Minibinder variants against a Caballeronia sensor kinase

Target, from a Caballeronia two-component regulator histidine sensor kinase (possibly a single domain): MMFLFVEDDENVAAAFAELAASLGHRADIARTGGEALQMAGQTRYDTVFMDIGLPDMDGRKLCEYIRCAGASNDACIVAVTGNQDFDAATSVQFDGCLRKPVTASQLTGTIDRC

Starting binder, 63 residues: NPPTIKELVPEMVDLGNQYKVASAKERIIIKAEMEELAAQFKDEEDRRLGEDFIYQFVKALNQ

Co-folded model of the target and the binder:
Amino acid sequence: MMFLFVEDDENVAAAFAELAASLGHRADIARTGGEALQMAGQTRYDTVFMDIGLPDMDGRKLCEYIRCAGASNDACIVAVTGNQDFDAATSVQFDGCLRKPVTASQLTGTIDRC
Amino acid sequence: NPPTIKELVPEMVDLGNQYKVASAKERIIIKAEMEELAAQFKDEEDRRLGEDFIYQFVKALNQ
Repeated sequence: MMFLFVEDDENVAAAFAELAASLGHRADIARTGGEALQMAGQTRYDTVFMDIGLPDMDGRKLCEYIRCAGASNDACIVAVTGNQDFDAATSVQFDGCLRKPVTASQLTGTIDRC
Repeated sequence: NPPTIKELVPEMVDLGNQYKVASAKERIIIKAEMEELAAQFKDEEDRRLGEDFIYQFVKALNQ
């Protein structure tokens, strides 16, 4: 499967890409909202894993924008968070939610539900 | 009346896809159009998103 991981932390992004590759999937990395929108607009991803704690923009806005137009407008979009507070409004906008650190079982379970 | 976010984002994405396959001369024109759209975003966060979006296309093609 083809994944997009939106994450500004280089080490976290690399760890996710290695995890996805170990499970036989391909993951591309976007480090900013503009990069994510550019990549998701051009390439059809099966699933977008989005860190909602991006320092430069609201991940909920980015989710809305990806759904508006482009090649990935029908992608499964999964929120990824490191904070303890995940509210119902956030879960309604996204198709799923994962807490950091993402494990192989969480990733596999998410893919099956998408 | 300024356009809404939902009107601007699809047009921005469409221009980006056109930029990808355009000639060098056409890219100058399309880039200017994307910049004009980004400037119409009322929210500063959204304007910065548009500018970053344009930058990513320019960066990817200039290698």

The site comprised target helix residues G33, G34, E35, L37, Q38, G41, Q42, K61, E64, Y65 and C68, with T32, D56, M57, D58, A69 and G70 in loops. Binder helix 1 lay against the target's L37, Y65, C68 and A69, while helix 3 ran from target K61 past G33 and G34 to Q42. All structures and outcomes reported here were computed with a structural model, so they are plausible predictions that no measurement has checked.

Round 1 tried L49Y in binder helix 3, where the leucine rested against the target's G33, M57 and Y65. Predicted binding was weaker than for the starting design. The variant could not be placed reliably, so its contacts were unknown, but a rigid ring with a polar tip may have fitted poorly in this largely nonpolar spot.

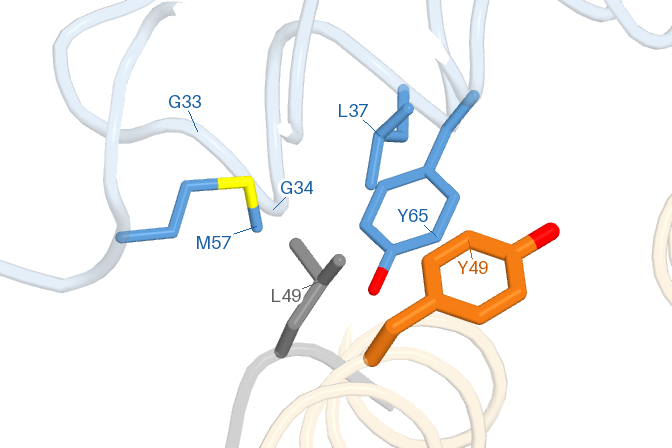
L49Y, with the old side chain in gray, the new one in orange, and target G33, G34, L37, M57 and Y65 in blue. Throughout, dashed lines are the polar contacts of just the one model drawn; some don't hold up in repeat predictions, and the text doesn't count them.

Round 2, L49W, replaced the same leucine between target G33, M57 and Y65 with tryptophan. It came out far behind the starting design in the prediction. Again there was no trustworthy pose. The larger ring cost more than tyrosine had, which suggested that space here was limited.

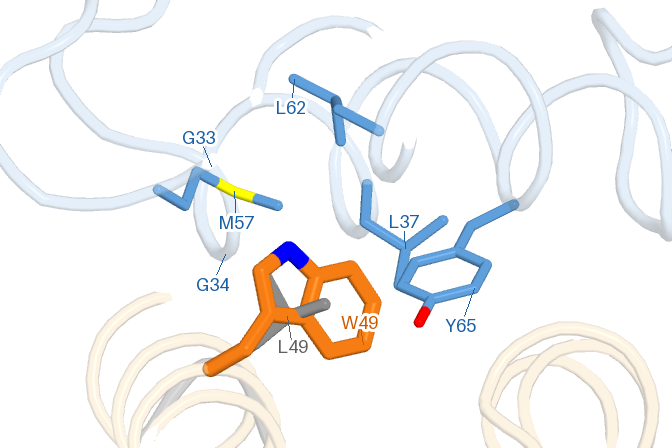
L49W laid onto the earlier design's pose, with target G33, G34, L37, M57, L62 and Y65.

Round 3 made D52T in helix 3. The binder's aspartate lay against target G34 and hydrogen-bonded to its backbone and to T32. Predicted binding was sharply reduced, and the model settled on no dependable arrangement. Threonine, neutral and branched close to the backbone, probably could not reproduce the carboxylate's hydrogen bonds at the start of the target helix.

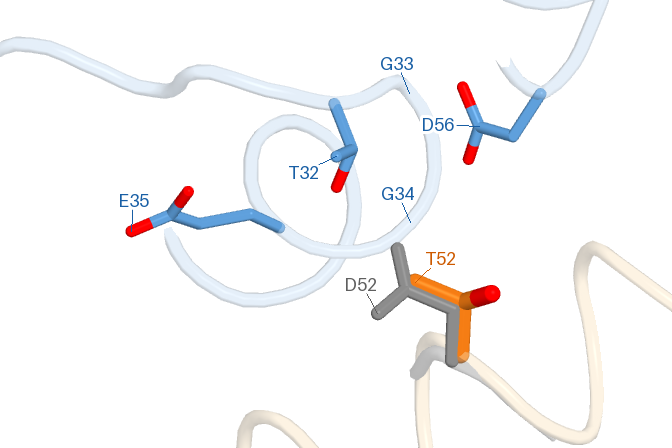
D52T beside target T32, G33, G34, E35 and D56.

Round 4 moved to helix 1 with P10K, at a proline that touched target A69. The modelled interaction got much stronger, and this variant became the incumbent, the best design so far. The lysine also touched A69, and binder L49 picked up target L37. Those small changes hardly explained so large a gain. Proline lacks the amide hydrogen that a helix uses for bonding, so removing it may have let helix 1 form and sit more regularly.

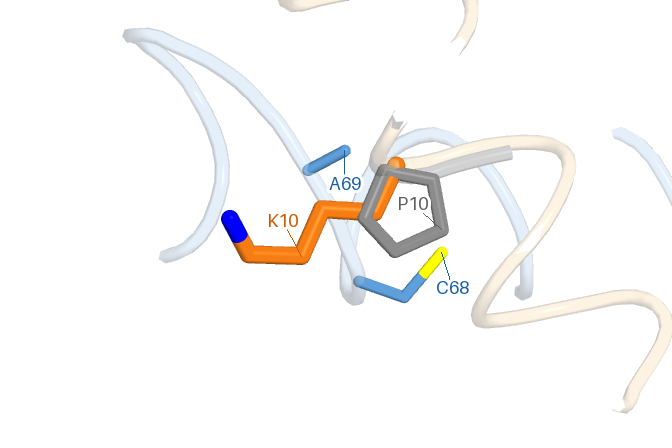
P10K with target C68 and A69.

Round 5 tested D46L on the new incumbent. This helix 3 aspartate formed a salt bridge with target K61 and both touched and hydrogen-bonded to Y65. The variant was predicted to bind far worse. Leucine still lay against Y65 but made neither polar interaction. Elsewhere, binder D52 gained a hydrogen bond to the backbone of target E35, and binder V9 left target C68. Nonpolar contact apparently could not replace the carboxylate's pairing with K61 and Y65.

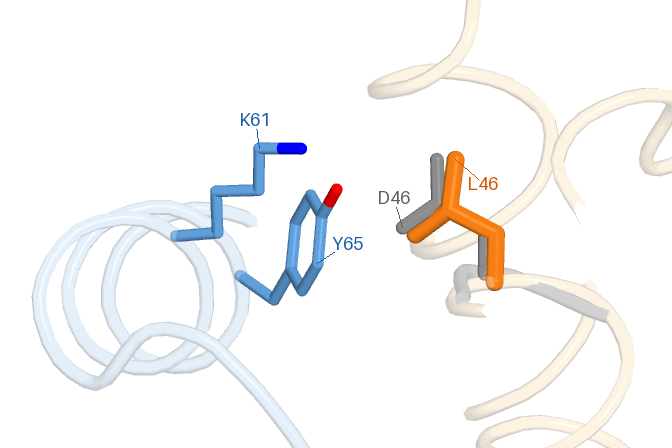
D46L next to target K61 and Y65.

Round 6 introduced K6V in helix 1. In the incumbent, this lysine lay along target E64 and C68 and made a salt bridge with E64. Predicted binding was much weaker, with no reliable complex to inspect. Valine was probably too short and nonpolar to engage E64, and it is also less suited to a helix.

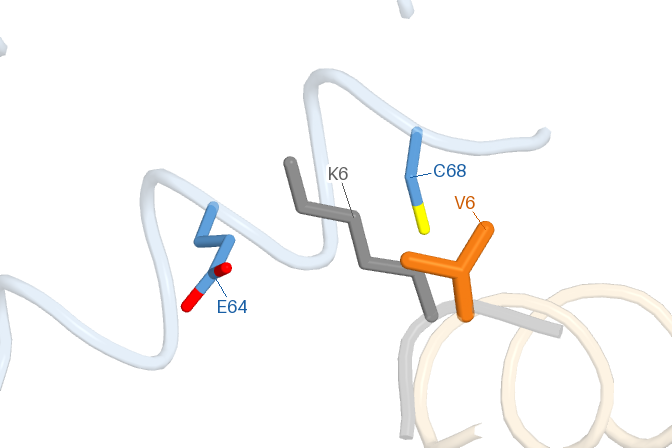
K6V with target E64 and C68.

In round 7 the mutation was G16Q, at a helix 1 glycine that only grazed target Q42. The variant fell far behind the incumbent in the prediction. Yet the glutamine touched target Q38 and Q42 and hydrogen-bonded to Q42 and the Q38 backbone, while binder K20 also gained a hydrogen bond to Q42. Against that, binder V13 lost target L37. The added bulk may have propped the helix away from the target, trading hydrophobic packing for less valuable polar bonds.

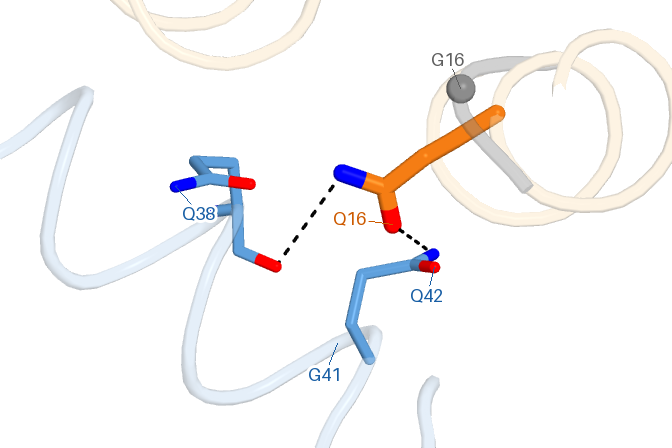
G16Q near target Q38, G41 and Q42.

Round 8, D46G, removed the binder side chain that paired with target K61 and Y65. The modelled interaction got far weaker, and the binder's placement was uncertain. As with leucine, loss of the carboxylate was the likely cause, and glycine may also have loosened helix 3.

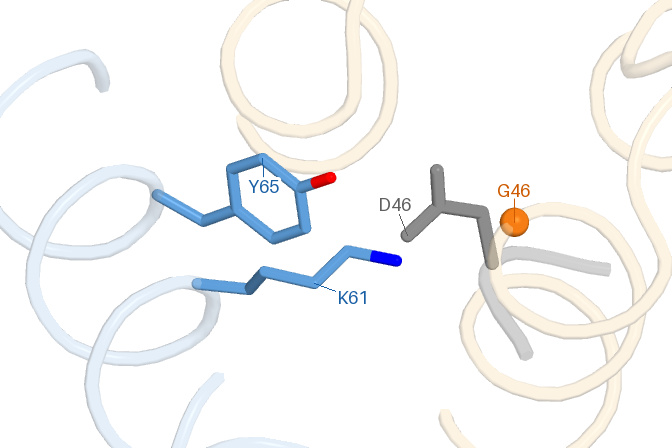
D46G laid onto the earlier design's pose, with target K61 and Y65.

Round 9 lengthened an acidic side chain with D52E. The aspartate hydrogen-bonded to target T32 and the G34 backbone while sitting near the like charge of target D56. Predicted binding was reduced. Glutamate stayed against G34 but lost the hydrogen bonds. Together with the threonine result, this suggested that the position needed a carboxylate at just the reach of aspartate.

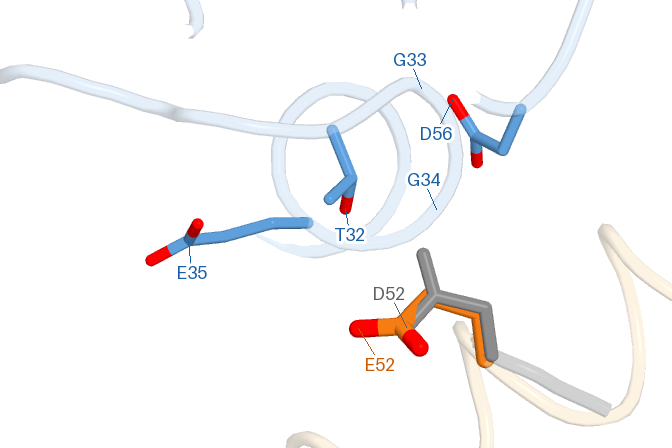
D52E among target T32, G33, G34, E35 and D56.

Round 10 tried K20M in helix 1, where the lysine leaned on target Q42. This variant was predicted to bind better and became the incumbent, now P10K+K20M. Methionine only brushed Q42, and binder L49 lost its contact with target L37, so the contacts did not account for the gain. A neutral, helix-friendly residue may simply have suited this edge of the interface.

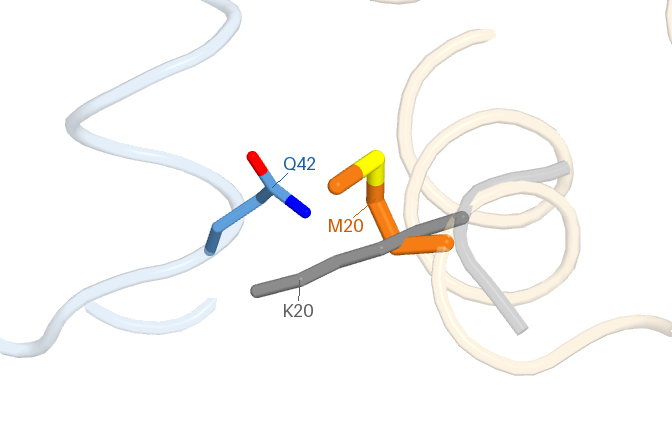
K20M beside target Q42.

Round 11 made L61A, shortening a leucine in binder helix 3 that had no consistent contact with the target. Predicted binding was essentially unchanged, and the mutation was not kept. Alanine likewise stayed clear of the target, while binder V13 gained target G41 and binder F57 lost target Q42. The position seemed to contribute little to the interface.

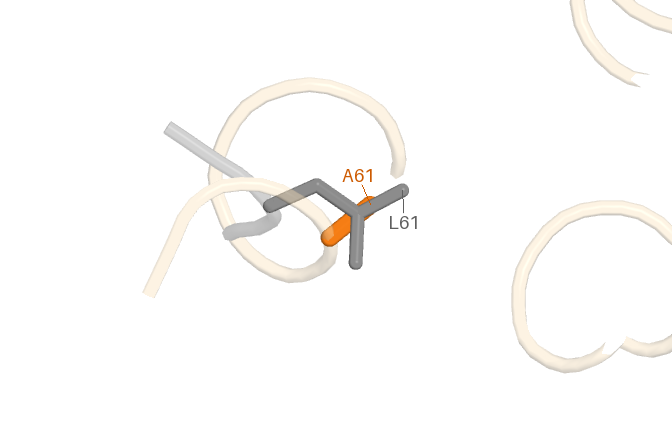
L61A on the binder, with no target residue close enough to draw.

Round 12 tested Q56V in helix 3, at a glutamine lying across target E35 and Q38. Predicted binding was far weaker. Valine kept those neighbors, and binder V9 and L49 both gained target L37, but binder D52 lost its hydrogen bonds to target T32 and G34 along with its packing on G34. The short, branched side chain may have shifted helix 3 enough to unseat the aspartate one turn away.

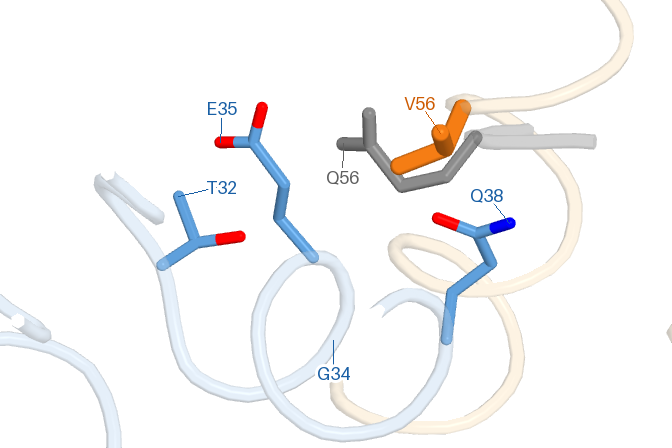
Q56V with target T32, G34, E35 and Q38.

Round 13 changed the next binder residue with F57V. The phenylalanine had covered target Q38 and Q42. The variant came out ahead in the prediction, making P10K+K20M+F57V the incumbent. Valine touched only Q38, but binder V9 moved from target C68 to L37, binder L49 regained L37, and binder V13 reached target G41. Removing the bulky ring plausibly let both helices settle more closely around L37.

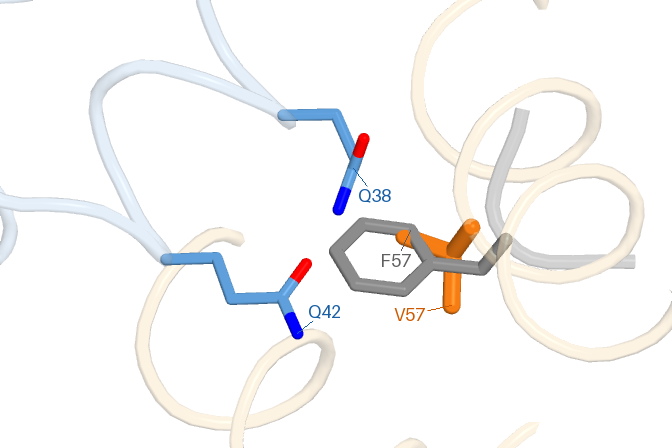
F57V next to target Q38 and Q42.

Round 14 followed with V57R, replacing the valine that now rested on target Q38. The modelled interaction got weaker, so valine stayed. Arginine kept the Q38 contact and hydrogen-bonded to target Q38 and Q42, but binder Q56 lost its contact with target G34. Like phenylalanine, a large residue here may have hindered the seating of helix 3, at a cost the new hydrogen bonds did not repay.

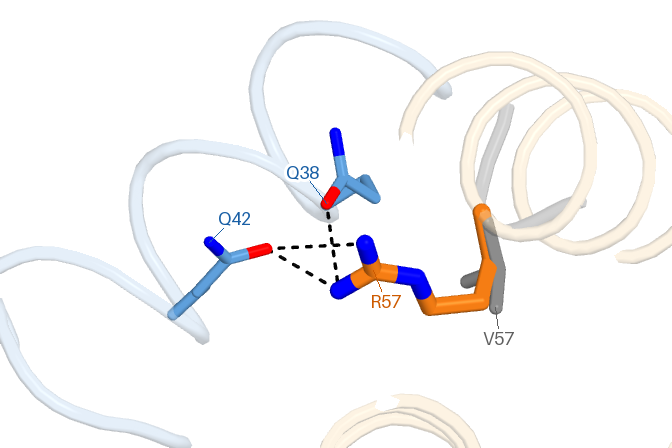
V57R with target Q38 and Q42.

Round 15 introduced L49K, at a leucine by then surrounded by target G33, L37, M57 and Y65. Predicted binding was greatly reduced, and no credible pose emerged. Burying a charge among those residues, close to target K61, was probably costly. With the aromatic variants, this pointed to a pocket that favored both moderate size and nonpolar character.

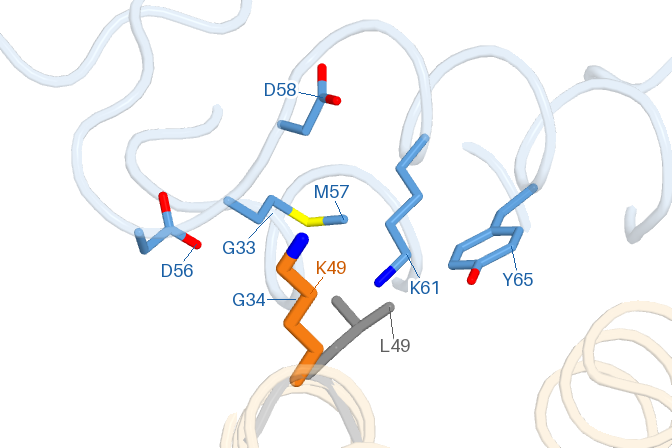
L49K laid onto the earlier design's pose, with target G33, G34, D56, M57, D58, K61 and Y65.

In round 16 the mutation was K6H, at the binder lysine that touched target C68 and formed a salt bridge with E64. The variant finished about level in the prediction, and the incumbent stood. Histidine hydrogen-bonded to E64 and lay against target Y65 and C68, and binder V9 regained C68. Set beside the valine result, this suggested that a polar link to E64 with some packing could serve in place of the salt bridge.

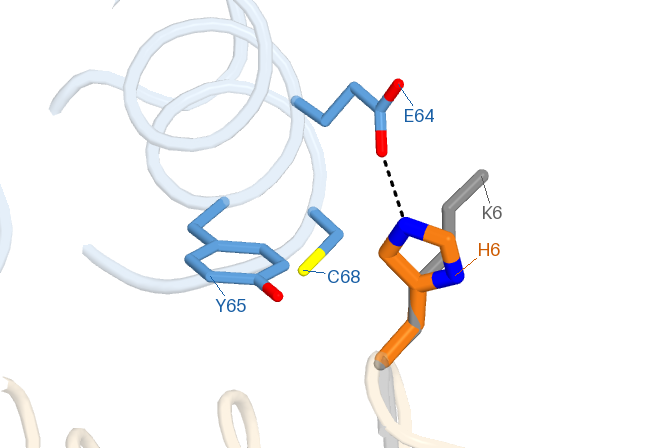
K6H near target E64, Y65 and C68.

Round 17 tried D43Y in the binder loop before helix 3, where the aspartate made a salt bridge with target K61. Predicted binding stayed about the same, and the mutation was not carried forward. Tyrosine found no lasting contact with the target. The loop's salt bridge seemed dispensable, perhaps because binder E45 and D46 still paired with K61.

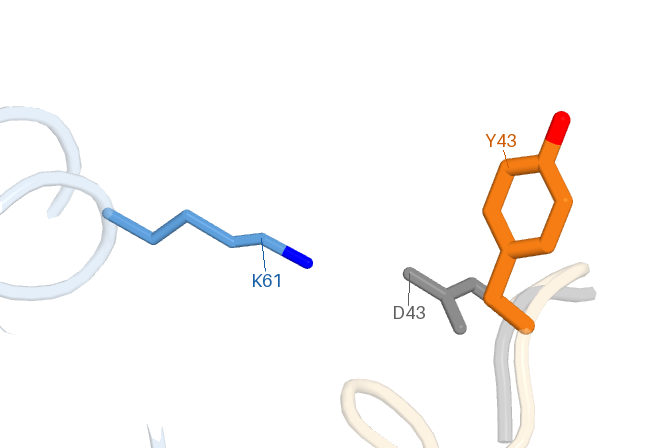
D43Y with target K61.

Round 18 tested D46I, at the aspartate that bridged to target K61 and hydrogen-bonded to Y65. The variant was predicted to bind much worse than the incumbent. Isoleucine merely touched Y65, while binder D43 lost its own salt bridge to K61 and binder V9 left target L37. As with leucine and glycine, the missing carboxylate was the likeliest explanation.

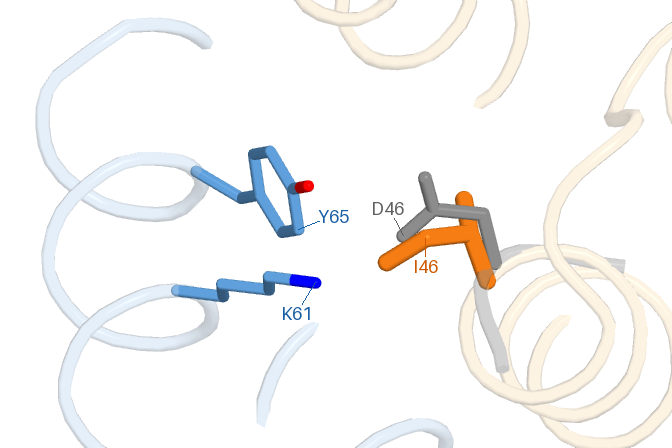
D46I beside target K61 and Y65.

The best design overall was P10K+K20M+F57V, with a confidently modelled interface and predicted binding far stronger than at the start. Its sequence was: NPPTIKELVKEMVDLGNQYMVASAKERIIIKAEMEELAAQFKDEEDRRLGEDFIYQVVKALNQ

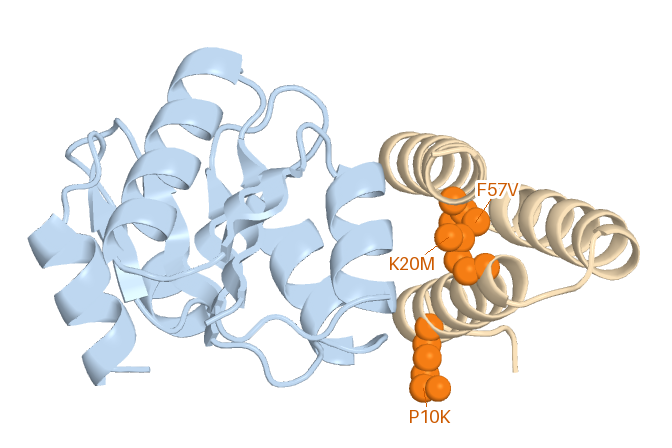
The whole final complex, with the target in pale blue, the binder in pale orange, and the side chains changed by P10K+K20M+F57V as orange spheres.

For this target, the predictions favored a binder anchored through helix 3. Position 49 wanted a medium-sized nonpolar residue, leucine, among target G33, L37, M57 and Y65. Position 46 wanted aspartate to pair with target K61 and Y65, and position 52 wanted aspartate to hydrogen-bond with target T32 and the G34 backbone, where even glutamate fell short. Glutamine was preferred to valine at 56, and compact valine to phenylalanine or arginine at 57. Binder E45 and F53 also sat in the interface but were never varied.

On helix 1, the predictions favored lysine or histidine at 6 to reach target E64, lysine over proline at 10, and methionine over lysine at 20. K10 was not among the final contacts, consistent with a role in shaping the helix. The untested I5, V9 and V13 supplied nonpolar packing across target L37, Y65 and A69, while binder positions 43 and 61 each tolerated the change tried. The choices to avoid were aromatic rings or lysine at 49, loss of aspartate at 46 or 52, and valine at 6 or 56. Glutamine at 16 and arginine at 57 also weakened predicted binding, each adding hydrogen bonds to target Q38 and Q42 while packing was lost nearby.